Researcher: The target is a nuclear transport factor 2 family protein, with this sequence: MTLLPETGYVPTAEDRAGLDAWFAEYDARSARRDIEGMADMAVFPLNLVSDDAHGDGRSAQWDRDRFVATMTGVMGEGGGDISFESTRTPVFLSPSMAVVFTDSTMTAGGEERRLRYADILIRRDGVWAFQTMAQGGWGEYL

The starting design is a 91-residue minibinder: MEEKKEALVMIAYRLPGEEKSKSIQVTKIDEDVLEYIKNFFEKYPYAEGVAILVMRQDRPEMHKLVVNPANEEDKEKVLKELEEILEEPQQ

The two are predicted to dock like this:
């Protein structure tokens, strides 16, 4: 018996394209502030991992109602010209599990801001969903 | 016609030989959307897995267009389809 099986899984082009399309759908729902639609793309309880301004790590499990309420509160009305350029680096742990790192550059009013976060996704019955969202600075919302 | 319509444009793609997936998300005024997409095709003629998502702020639909930038006929078809989307009446 091997406790640490060889994990040489290499995603196929179809695996990558499917995940890219899934994230594009999430981004579109977020951009139109379809918060219920965003919640449909997660499993609940949803794991949240973050930290606070004092540098202490925080975590929580949210149900759907908490996700919707929190996201409604933090998503304000859009304003001005804002653009994002994102690079997503998936690390498939298996055909149905991926950790996805997102590096984004947000440009607003001529100023750039860099963002980095990670998500753990699972695929069930052929459908991807968020299982964990990890982003610094969200400790106050947990 | 004086009212300009905002559209969210997203382009998901990958470059040959790279493991990372890329996306660009911008808000454009409707007469700028076609120019933006044409410029993308010129900049990345070798991009793979290209999906263009367009959502007009004044309509509920999200449109997804898959294109091979190395194929001129494919690009022309996508640009014509984009033009049709942008010319739909307000809702």
């Amino acid at each position: 018996m091997t406790l640490l099986p060889e994990t040489g899984y290499v995603p196929t082009a179809e695996d990558r394209a499917g995940l890219d399309a899934w994230f594009a759908e999430y981004d579109a729902r977020s951009a139109r502030r379809d918060i219920e639609g965003m919640a449909d793309m997660a499993v609940f309880p949803l794991n949240l991992v973050s930290d606070d301004a004092h540098g202490d790590g925080r975590s929580a499990q949210w149900d759907r109602d908490r996700f919707v309420a929190t996201m409604t509160g933090v998503m304000g009305e859009g304003g001005g010209d804002i653009s994002f350029e994102s690079t997503r680096t998936p690390v498939f742990l298996s055909p149905s599990m991926a950790v996805v790192f997102t590096d984004s550059t947000m440009t607003a009013g001529g100023e750039e801001r860099r963002l980095r976060y990670a998500d753990i996704l699972i695929r069930r019955d052929g459908v991807w969903a968020f299982q964990t969202m990890a982003q610094g600075g969200w400790g106050e919302y947990l | 016609m004086e009212e300009k319509k905002e559209a969210l444009v997203m382009i998901a793609y990958r470059l040959p030989g790279e493991e990372k997936s890329k996306s660009i998300q911008v808000t454009k005024i409707d007469e700028d959307v076609l120019e933006y997409i044409k410029n993308f095709f010129e900049k990345y003629p070798y991009a793979e897995g290209v999906a263009i998502l367009v959502m007009r702020q004044d309509r509920p639909e999200m449109h997804k267009l898959v294109v091979n930038p190395a194929n001129e006929e494919d690009k022309e078809k996508v640009l014509k389809e984009l033009e049709e989307i942008l010319e739909e009446p307000q809702q």

Where do they meet?

Modeller: At a target helix containing Arg16 through Arg32, and a neighbouring target strand from Ser83 to Pro90. The binder's second strand pairs with that strand, backbone to backbone, while its first and third strands face the helix. Every structure and binding effect we discuss is computed, not measured.

Researcher: Each round changes binder residues in the incumbent, the best design so far. The first puts arginine in place of Lys20, methionine in place of Ser23 and arginine in place of Gln25. Lys20 rests on target Thr87 and Thr89, while Ser23 and Gln25 pair with the backbones of target Ser86 and Phe84. This would impair recognition. True?

Modeller: True, recognition is predicted to suffer, and no reliable binding arrangement emerges. Longer side chains may disturb the strand pairing, but no single change can be blamed.

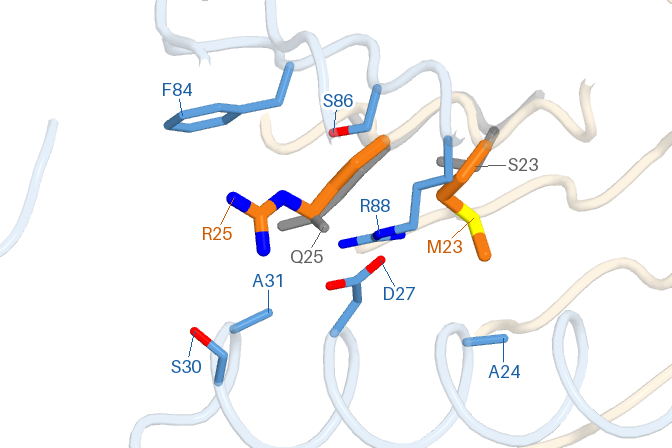
Arginine in place of Gln25 and methionine in place of Ser23 near target Asp27, Phe84 and Ser86, with old side chains gray, new ones orange and target residues blue. Throughout, dashed lines are the polar contacts of just the one model drawn; a bond that most other predictions lack is treated as absent in the text.

Researcher: Binder Arg14, in a loop, lies against target Arg16 despite their like charges. Tell me whether lysine in its place gains or loses affinity.

Modeller: It loses predicted affinity, and the binder's placement becomes uncertain. Lysine keeps the charge, so arginine's reach or its flat guanidinium group may matter.

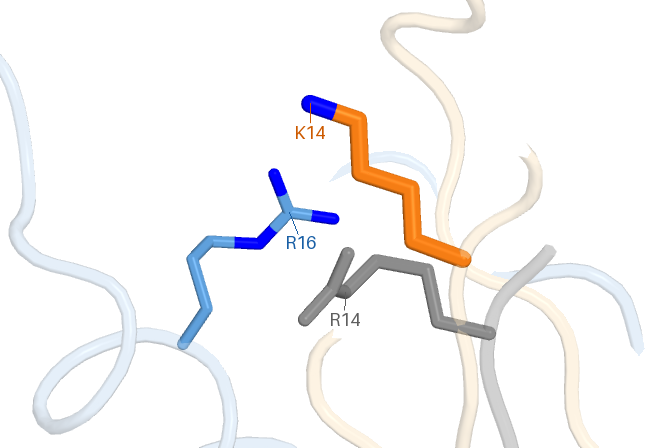
Lysine in place of Arg14, beside target Arg16.

Researcher: Binder Gln25 pairs with target Phe84. Estimate whether asparagine in its place improves, impairs or maintains binding.

Modeller: It likely impairs binding, with no convincing complex predicted. Asparagine is shorter and less suited to strands, which could loosen the pairing.

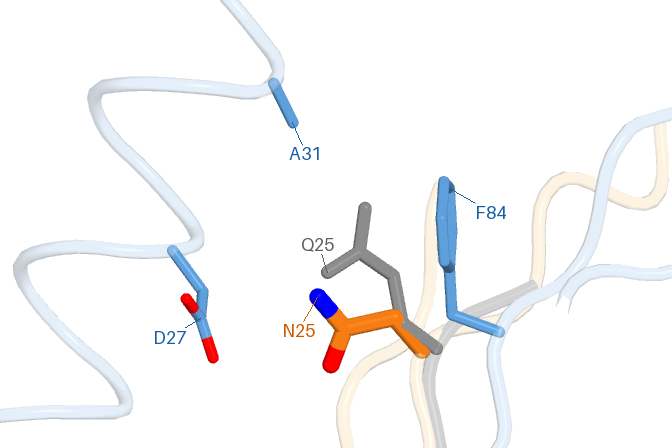
Asparagine in place of Gln25, overlaid on the incumbent's pose near target Asp27, Ala31 and Phe84.

Researcher: Ser21, on the binder's second strand, hydrogen-bonds to target Asp20 and pairs with the backbone of target Arg88. Is complex formation favoured or disfavoured by glutamate in its place?

Modeller: Disfavoured, in the prediction, which offers no dependable pose. A negative charge beside target Asp20 is a plausible cause.

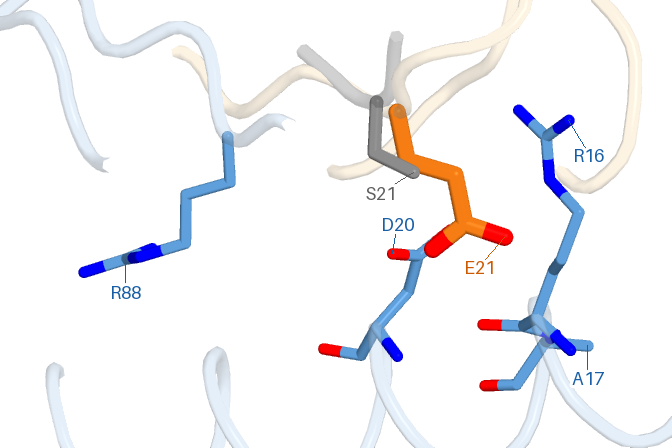
Glutamate in place of Ser21, overlaid on the incumbent's pose near target Arg16, Asp20 and Arg88.

Researcher: Does the shorter aspartate in place of that same Ser21 make this a weaker binder?

Modeller: Yes, it is predicted to be weaker, again without a trustworthy pose. Shortening the acid presumably leaves the repulsion from target Asp20.

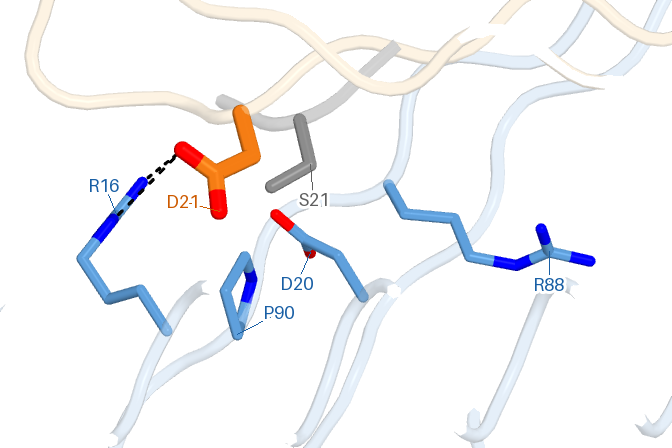
Aspartate in place of Ser21, near target Arg16, Asp20 and Arg88.

Researcher: Will alanine in place of Arg14, removing the like charge beside target Arg16, let the binder engage more strongly?

Modeller: No, less strongly, as modelled, and the complex is poorly defined. Whatever arginine contributes seems to outweigh the repulsion.

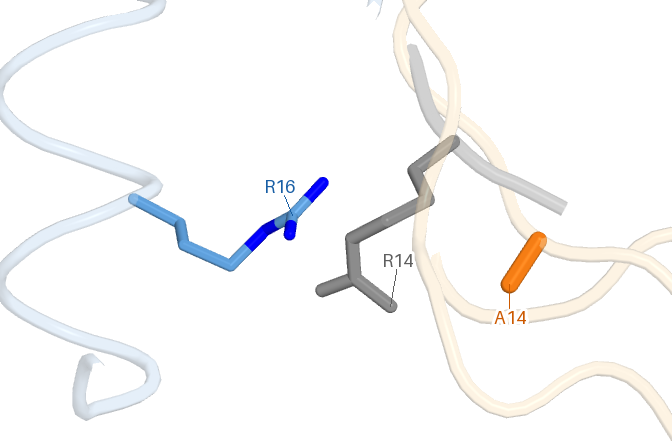
Alanine in place of Arg14, beside target Arg16.

Researcher: Met55, on the binder's third strand, leans on target Arg32. Valine in its place would impair recognition. True?

Modeller: Not true; predicted recognition stays about level, so the incumbent stands. Valine still reaches target Arg32, which also gains a hydrogen bond from the backbone of binder Pro60. The smaller hydrophobic side chain apparently suffices.

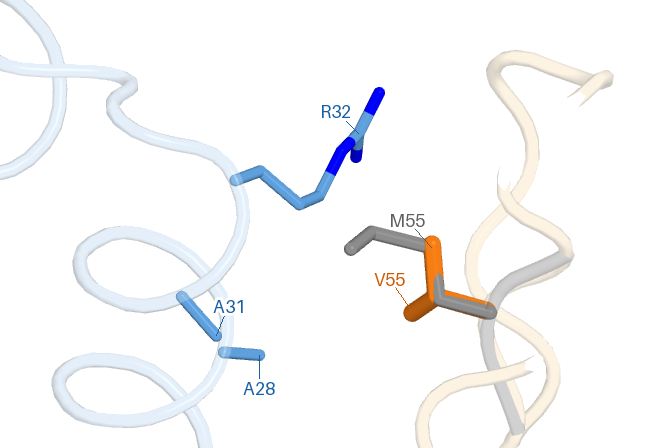
Valine in place of Met55, near target Ala28, Ala31 and Arg32.

Researcher: Tell me whether glutamate in place of Arg14, reversing the charge next to target Arg16, gains or loses affinity.

Modeller: It loses computed affinity and has no clear placement. With lysine, alanine and glutamate all worse, the position seems to need arginine itself, though the contacts don't show why.

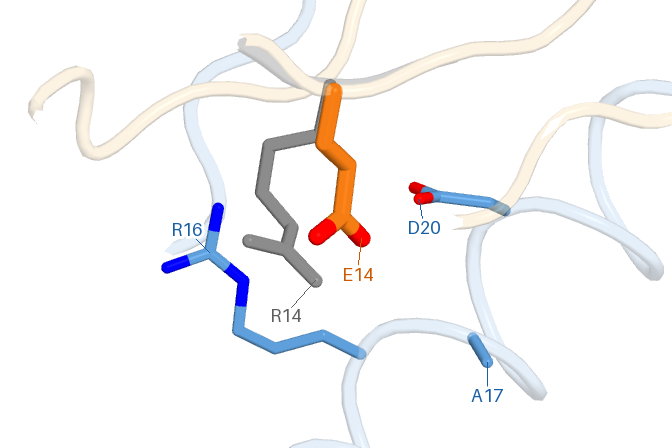
Glutamate in place of Arg14, overlaid on the incumbent's pose near target Arg16 and Asp20.

Researcher: Met10, on the binder's first strand, covers target Ala24, Asp27 and Ala28. Estimate what valine in its place does to binding.

Modeller: It likely improves binding, by the prediction, and this variant becomes the incumbent. Val10 touches target Asp27 and Ala28. Binder Ser23 now hydrogen-bonds to that aspartate, binder Gln25 rests against it, and binder Met55 reaches target Ala28. A compact, strand-favouring residue probably lets the sheet settle closer to the helix.

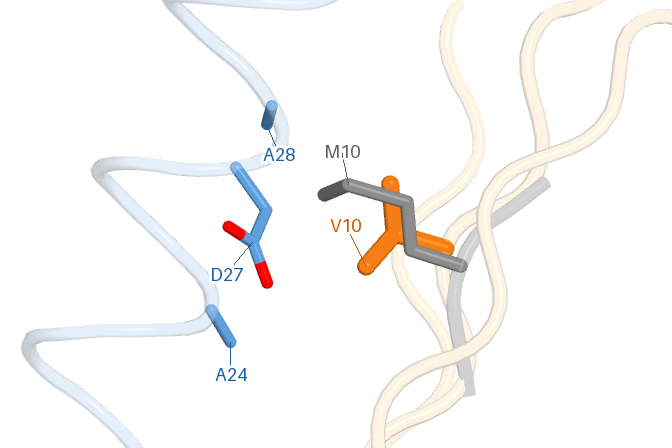
Valine in place of Met10, facing target Ala24, Asp27 and Ala28.

Researcher: Leu53, on the binder's third strand, touches target Ala24. Is complex formation favoured or disfavoured by tyrosine in its place?

Modeller: Strongly favoured in the prediction, and the change is carried forward. Tyr53 spans target Ala24 and Ala28 and hydrogen-bonds to target Glu25. The small alanines probably leave a flat bed for the ring, with a partner for its hydroxyl alongside. Elsewhere, binder Ala12 meets target Ala24, binder Met62 meets target Arg32, and binder Thr27 bonds to the backbone of target Ile82. Binder Val26 and Met55 let go of target Ser83 and Ala28, respectively.

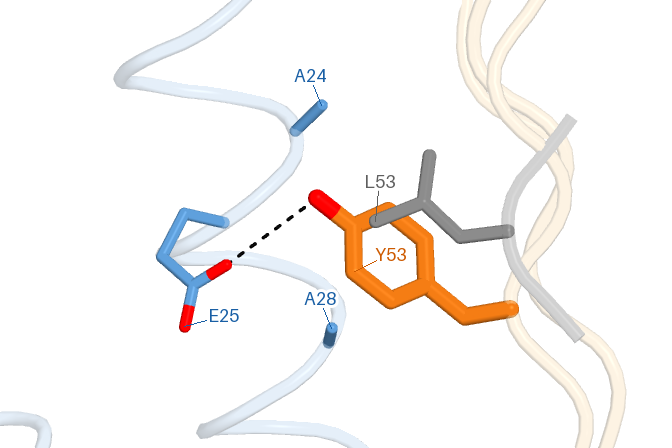
Tyrosine in place of Leu53, facing target Ala24, Glu25 and Ala28.

Researcher: Lys22, on the binder's second strand, hydrogen-bonds to target Thr87. Does histidine in its place make a weaker binder?

Modeller: No, computed binding is essentially unchanged, and lysine stays. Histidine rests on Thr87 instead of bonding to it, while the backbones of binder Glu19 and Lys20 bond to target Arg16. Gains and losses may cancel.

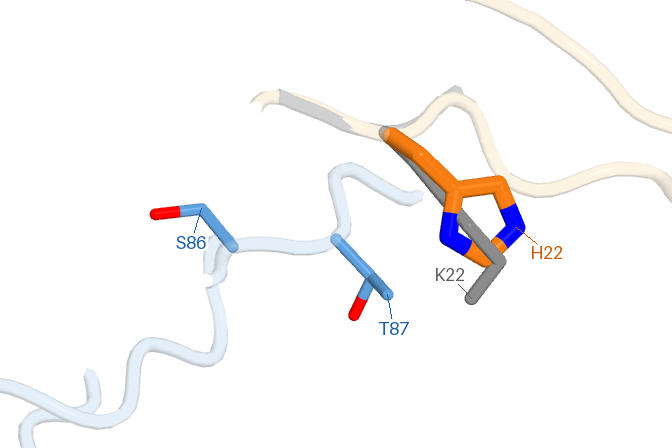
Histidine in place of Lys22, beside target Ser86 and Thr87.

Researcher: Will serine in place of Lys20, the loop residue lying on target Thr87 and Thr89, let the binder engage more strongly?

Modeller: No, it is expected to engage about as strongly, so the change is not kept. Serine hydrogen-bonds to target Thr89, perhaps making up for the lost packing.

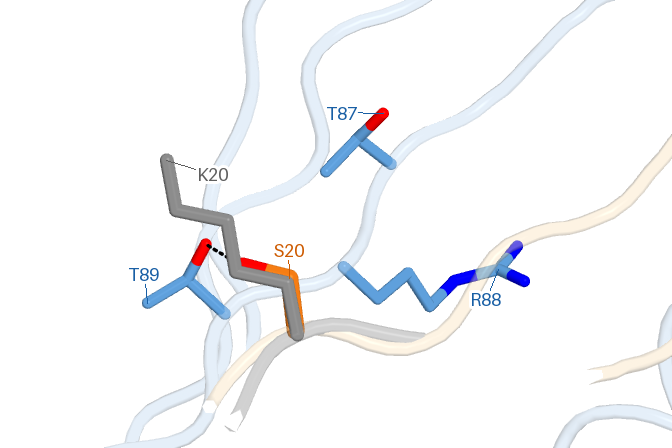
Serine in place of Lys20, near target Thr87, Arg88 and Thr89.

Researcher: Take aspartate in place of Lys20, threonine in place of Ser23 and valine in place of Met62. Lys20 touches those same threonines, Ser23 bonds to target Asp27 and Ser86, and Met62, in a loop, covers target Ala28 and Arg32. This would impair recognition. True?

Modeller: True, and the predicted loss is large. Binder Asp20 bonds to target Thr89, and Thr23 keeps serine's bonds, but Val62 no longer reaches target Ala28. Binder Thr27 loses its bonds to target Ile82, and binder Gln25 leaves target Asp27. The strand pairing may be fraying at that end, though the responsible change isn't isolated.

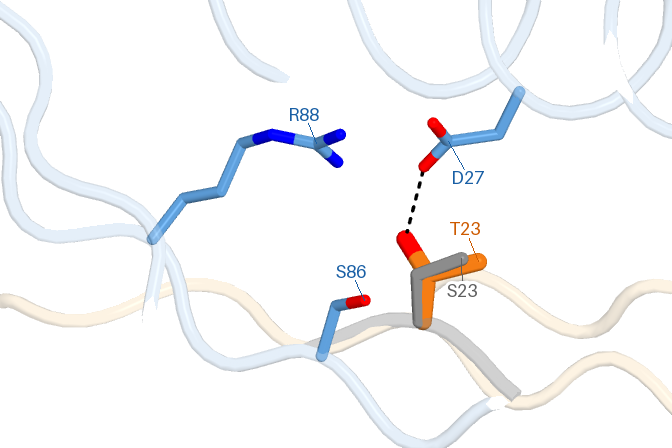
Threonine in place of Ser23, near target Asp27, Ser86 and Arg88.

Researcher: Now aspartate in place of Glu19, serine in place of Lys20 and lysine in place of Gln57, all in binder loops. Glu19 forms a salt bridge with target Arg16, Lys20 lies on the target threonines, and Gln57 has no lasting contact. Does affinity rise or fall?

Modeller: Neither; predicted affinity is about the same, and the incumbent remains. Asp19 only grazes target Pro90, Ser20 touches target Thr89, and binder Tyr53 loses its bond to target Glu25. That bond and the salt bridge both appear dispensable in this combination.

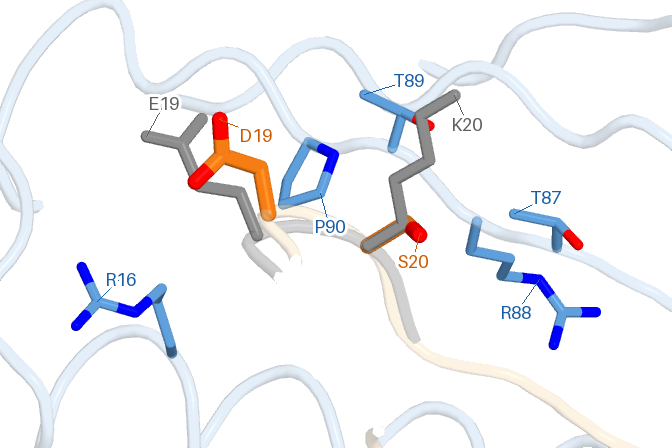
Serine in place of Lys20 and aspartate in place of Glu19, near target Arg16, Thr89 and Pro90.

Researcher: Consider lysine in place of Glu6 and isoleucine in place of Leu8 on the first strand, with isoleucine in place of Ala51 on the third. Only Leu8 has steady contacts, with target Ala31 and Arg32. Estimate the effect on binding.

Modeller: An improvement is predicted, and all three join the incumbent. Lys6 forms a salt bridge with target Asp81, Ile8 keeps target Ala31, and Ile51 covers target Ala21 and Ala24. Binder Gln25 shifts from target Asp27 to Ala31, and binder Thr27 loses its backbone pairing with target Ile82. The new charge pair and hydrophobic cover may both help, but their shares can't be separated.

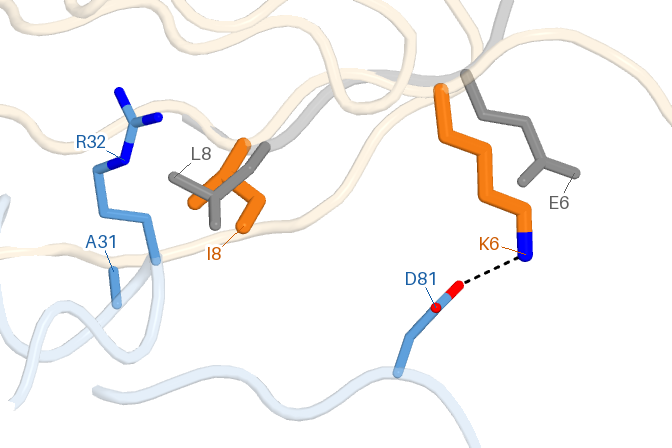
Isoleucine in place of Leu8 and lysine in place of Glu6, near target Ala31, Arg32 and Asp81.

Researcher: Binder Lys6 now holds target Asp81, Ser21 pairs with target Arg88, and the backbone of loop residue Pro60 bonds to target Arg32. Is complex formation favoured or disfavoured by alanine in place of Lys6, aspartate in place of Ser21 and tryptophan in place of Pro60?

Modeller: Heavily disfavoured, as computed, with no credible pose. Alanine cannot make the salt bridge, aspartate may repel target Asp20, and tryptophan may reshape the loop. Any of these could contribute.

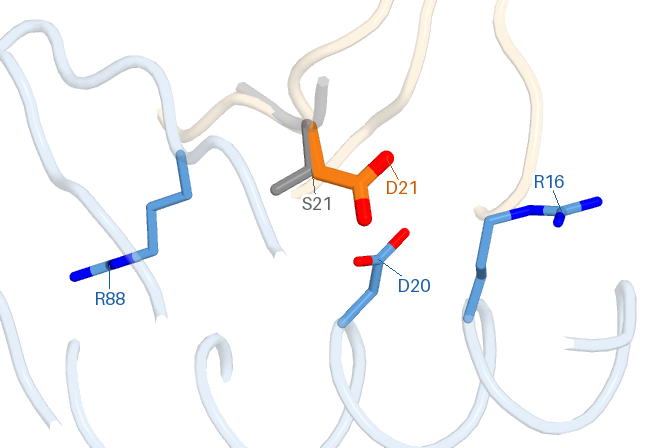
Aspartate in place of Ser21, overlaid on the incumbent's pose near target Arg16, Asp20 and Arg88.

Researcher: Does aspartate in place of Ser21 alone, opposite target Arg88, weaken this incumbent?

Modeller: Yes, predicted binding is weaker. The backbone pairing survives and Asp21 gains a salt bridge with target Arg16, but it also presses against target Asp20, and that repulsion probably dominates. The loss is smaller than in the previous round, suggesting that at least one of the other changes there also hurts.

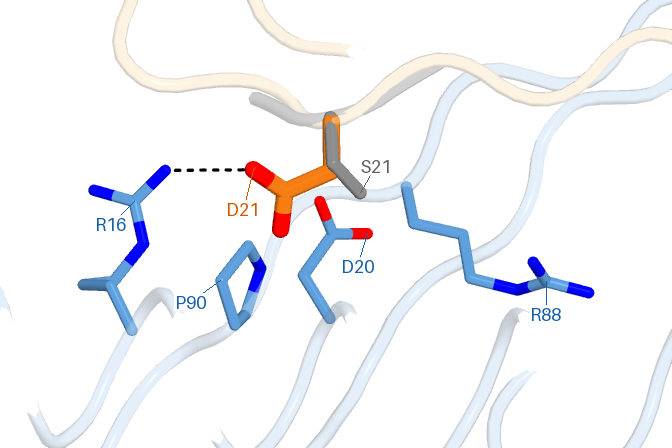
Aspartate in place of Ser21, among target Arg16, Asp20, Arg88 and Pro90.

Researcher: Will glycine in place of Lys20, removing the side chain on target Thr87 and Thr89, give stronger engagement?

Modeller: No, modelled binding is about as strong, and lysine is retained. Glycine merely brushes target Arg88 and Thr89, while binder Lys22 regains a hydrogen bond to target Thr87. As with serine, the packing of Lys20 seems to count for little.

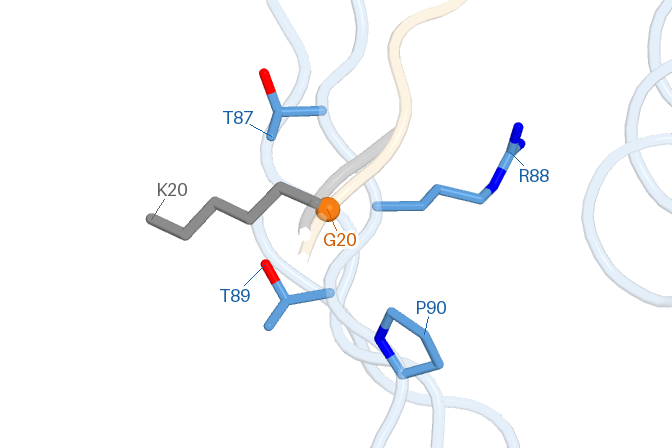
Glycine in place of Lys20, near target Thr87, Arg88 and Thr89.

Researcher: Take glutamate in place of Ser23, lysine in place of Tyr53 and tyrosine in place of Glu61. Ser23 bonds to target Asp27 and Ser86, Tyr53 covers target Ala24, Glu25 and Ala28, and Glu61, in a loop, skims target Arg32. This would impair recognition. True?

Modeller: True, predicted recognition is far worse, and the binder sits differently. Glu23 pairs with the backbone of target Glu77, Lys53 bonds to that of target Val74, and Tyr61 touches target Gly136. Losing the ring and placing an acid beside target Asp27 could each undermine the original site.

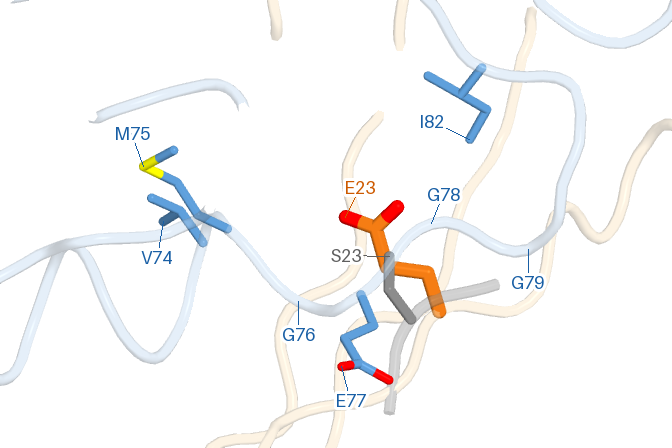
Glutamate in place of Ser23 near target Gly76, Glu77 and Gly78, with the incumbent overlaid on the variant's pose.

Researcher: Which design ranks best overall?

Modeller: The one carrying Lys6, Ile8, Val10, Ile51 and Tyr53. It is predicted to bind far better than the start, with a confidently modelled interface: MEEKKKAIVVIAYRLPGEEKSKSIQVTKIDEDVLEYIKNFFEKYPYAEGVIIYVMRQDRPEMHKLVVNPANEEDKEKVLKELEEILEEPQQ

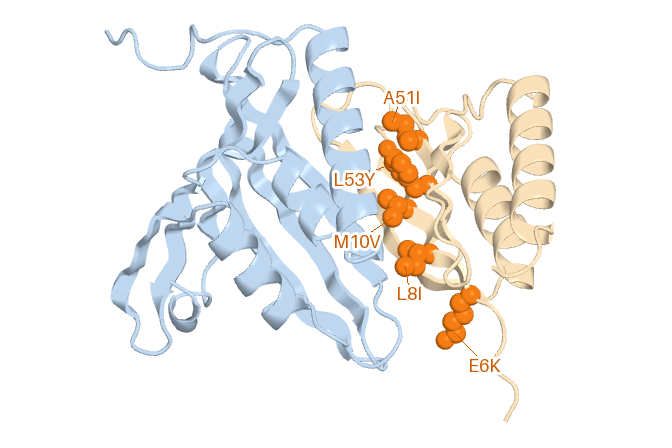
The whole final complex, with the target pale blue, the binder pale orange and side chains that differ from the start as orange spheres.

Researcher: So what does this target want from a binder?

Modeller: The predictions favour strand pairing combined with a close fit over the alanine-rich helix. Binder Ser21, Ser23 and Gln25 pair with target Arg88, Ser86 and Phe84, and Ser23 also bonds to target Asp27. Over the helix, compact valine at binder position 10 and aromatic tyrosine at 53 each help as single changes, tyrosine the most. Isoleucines at 8 and 51, with lysine at 6 facing target Asp81, are favoured as a group. Binder Met55 and Met62 cover target Ala28 and Arg32.

The predictions also favour keeping binder Arg14, which forms a salt bridge with target Asp20 in the final design. They tolerate serine or glycine at binder position 20, histidine at 22 and, in the starting design, valine at 55. They argue against acids at 21 and asparagine at 25. Replacing Ser23 also looks risky, though that evidence comes only from combined changes.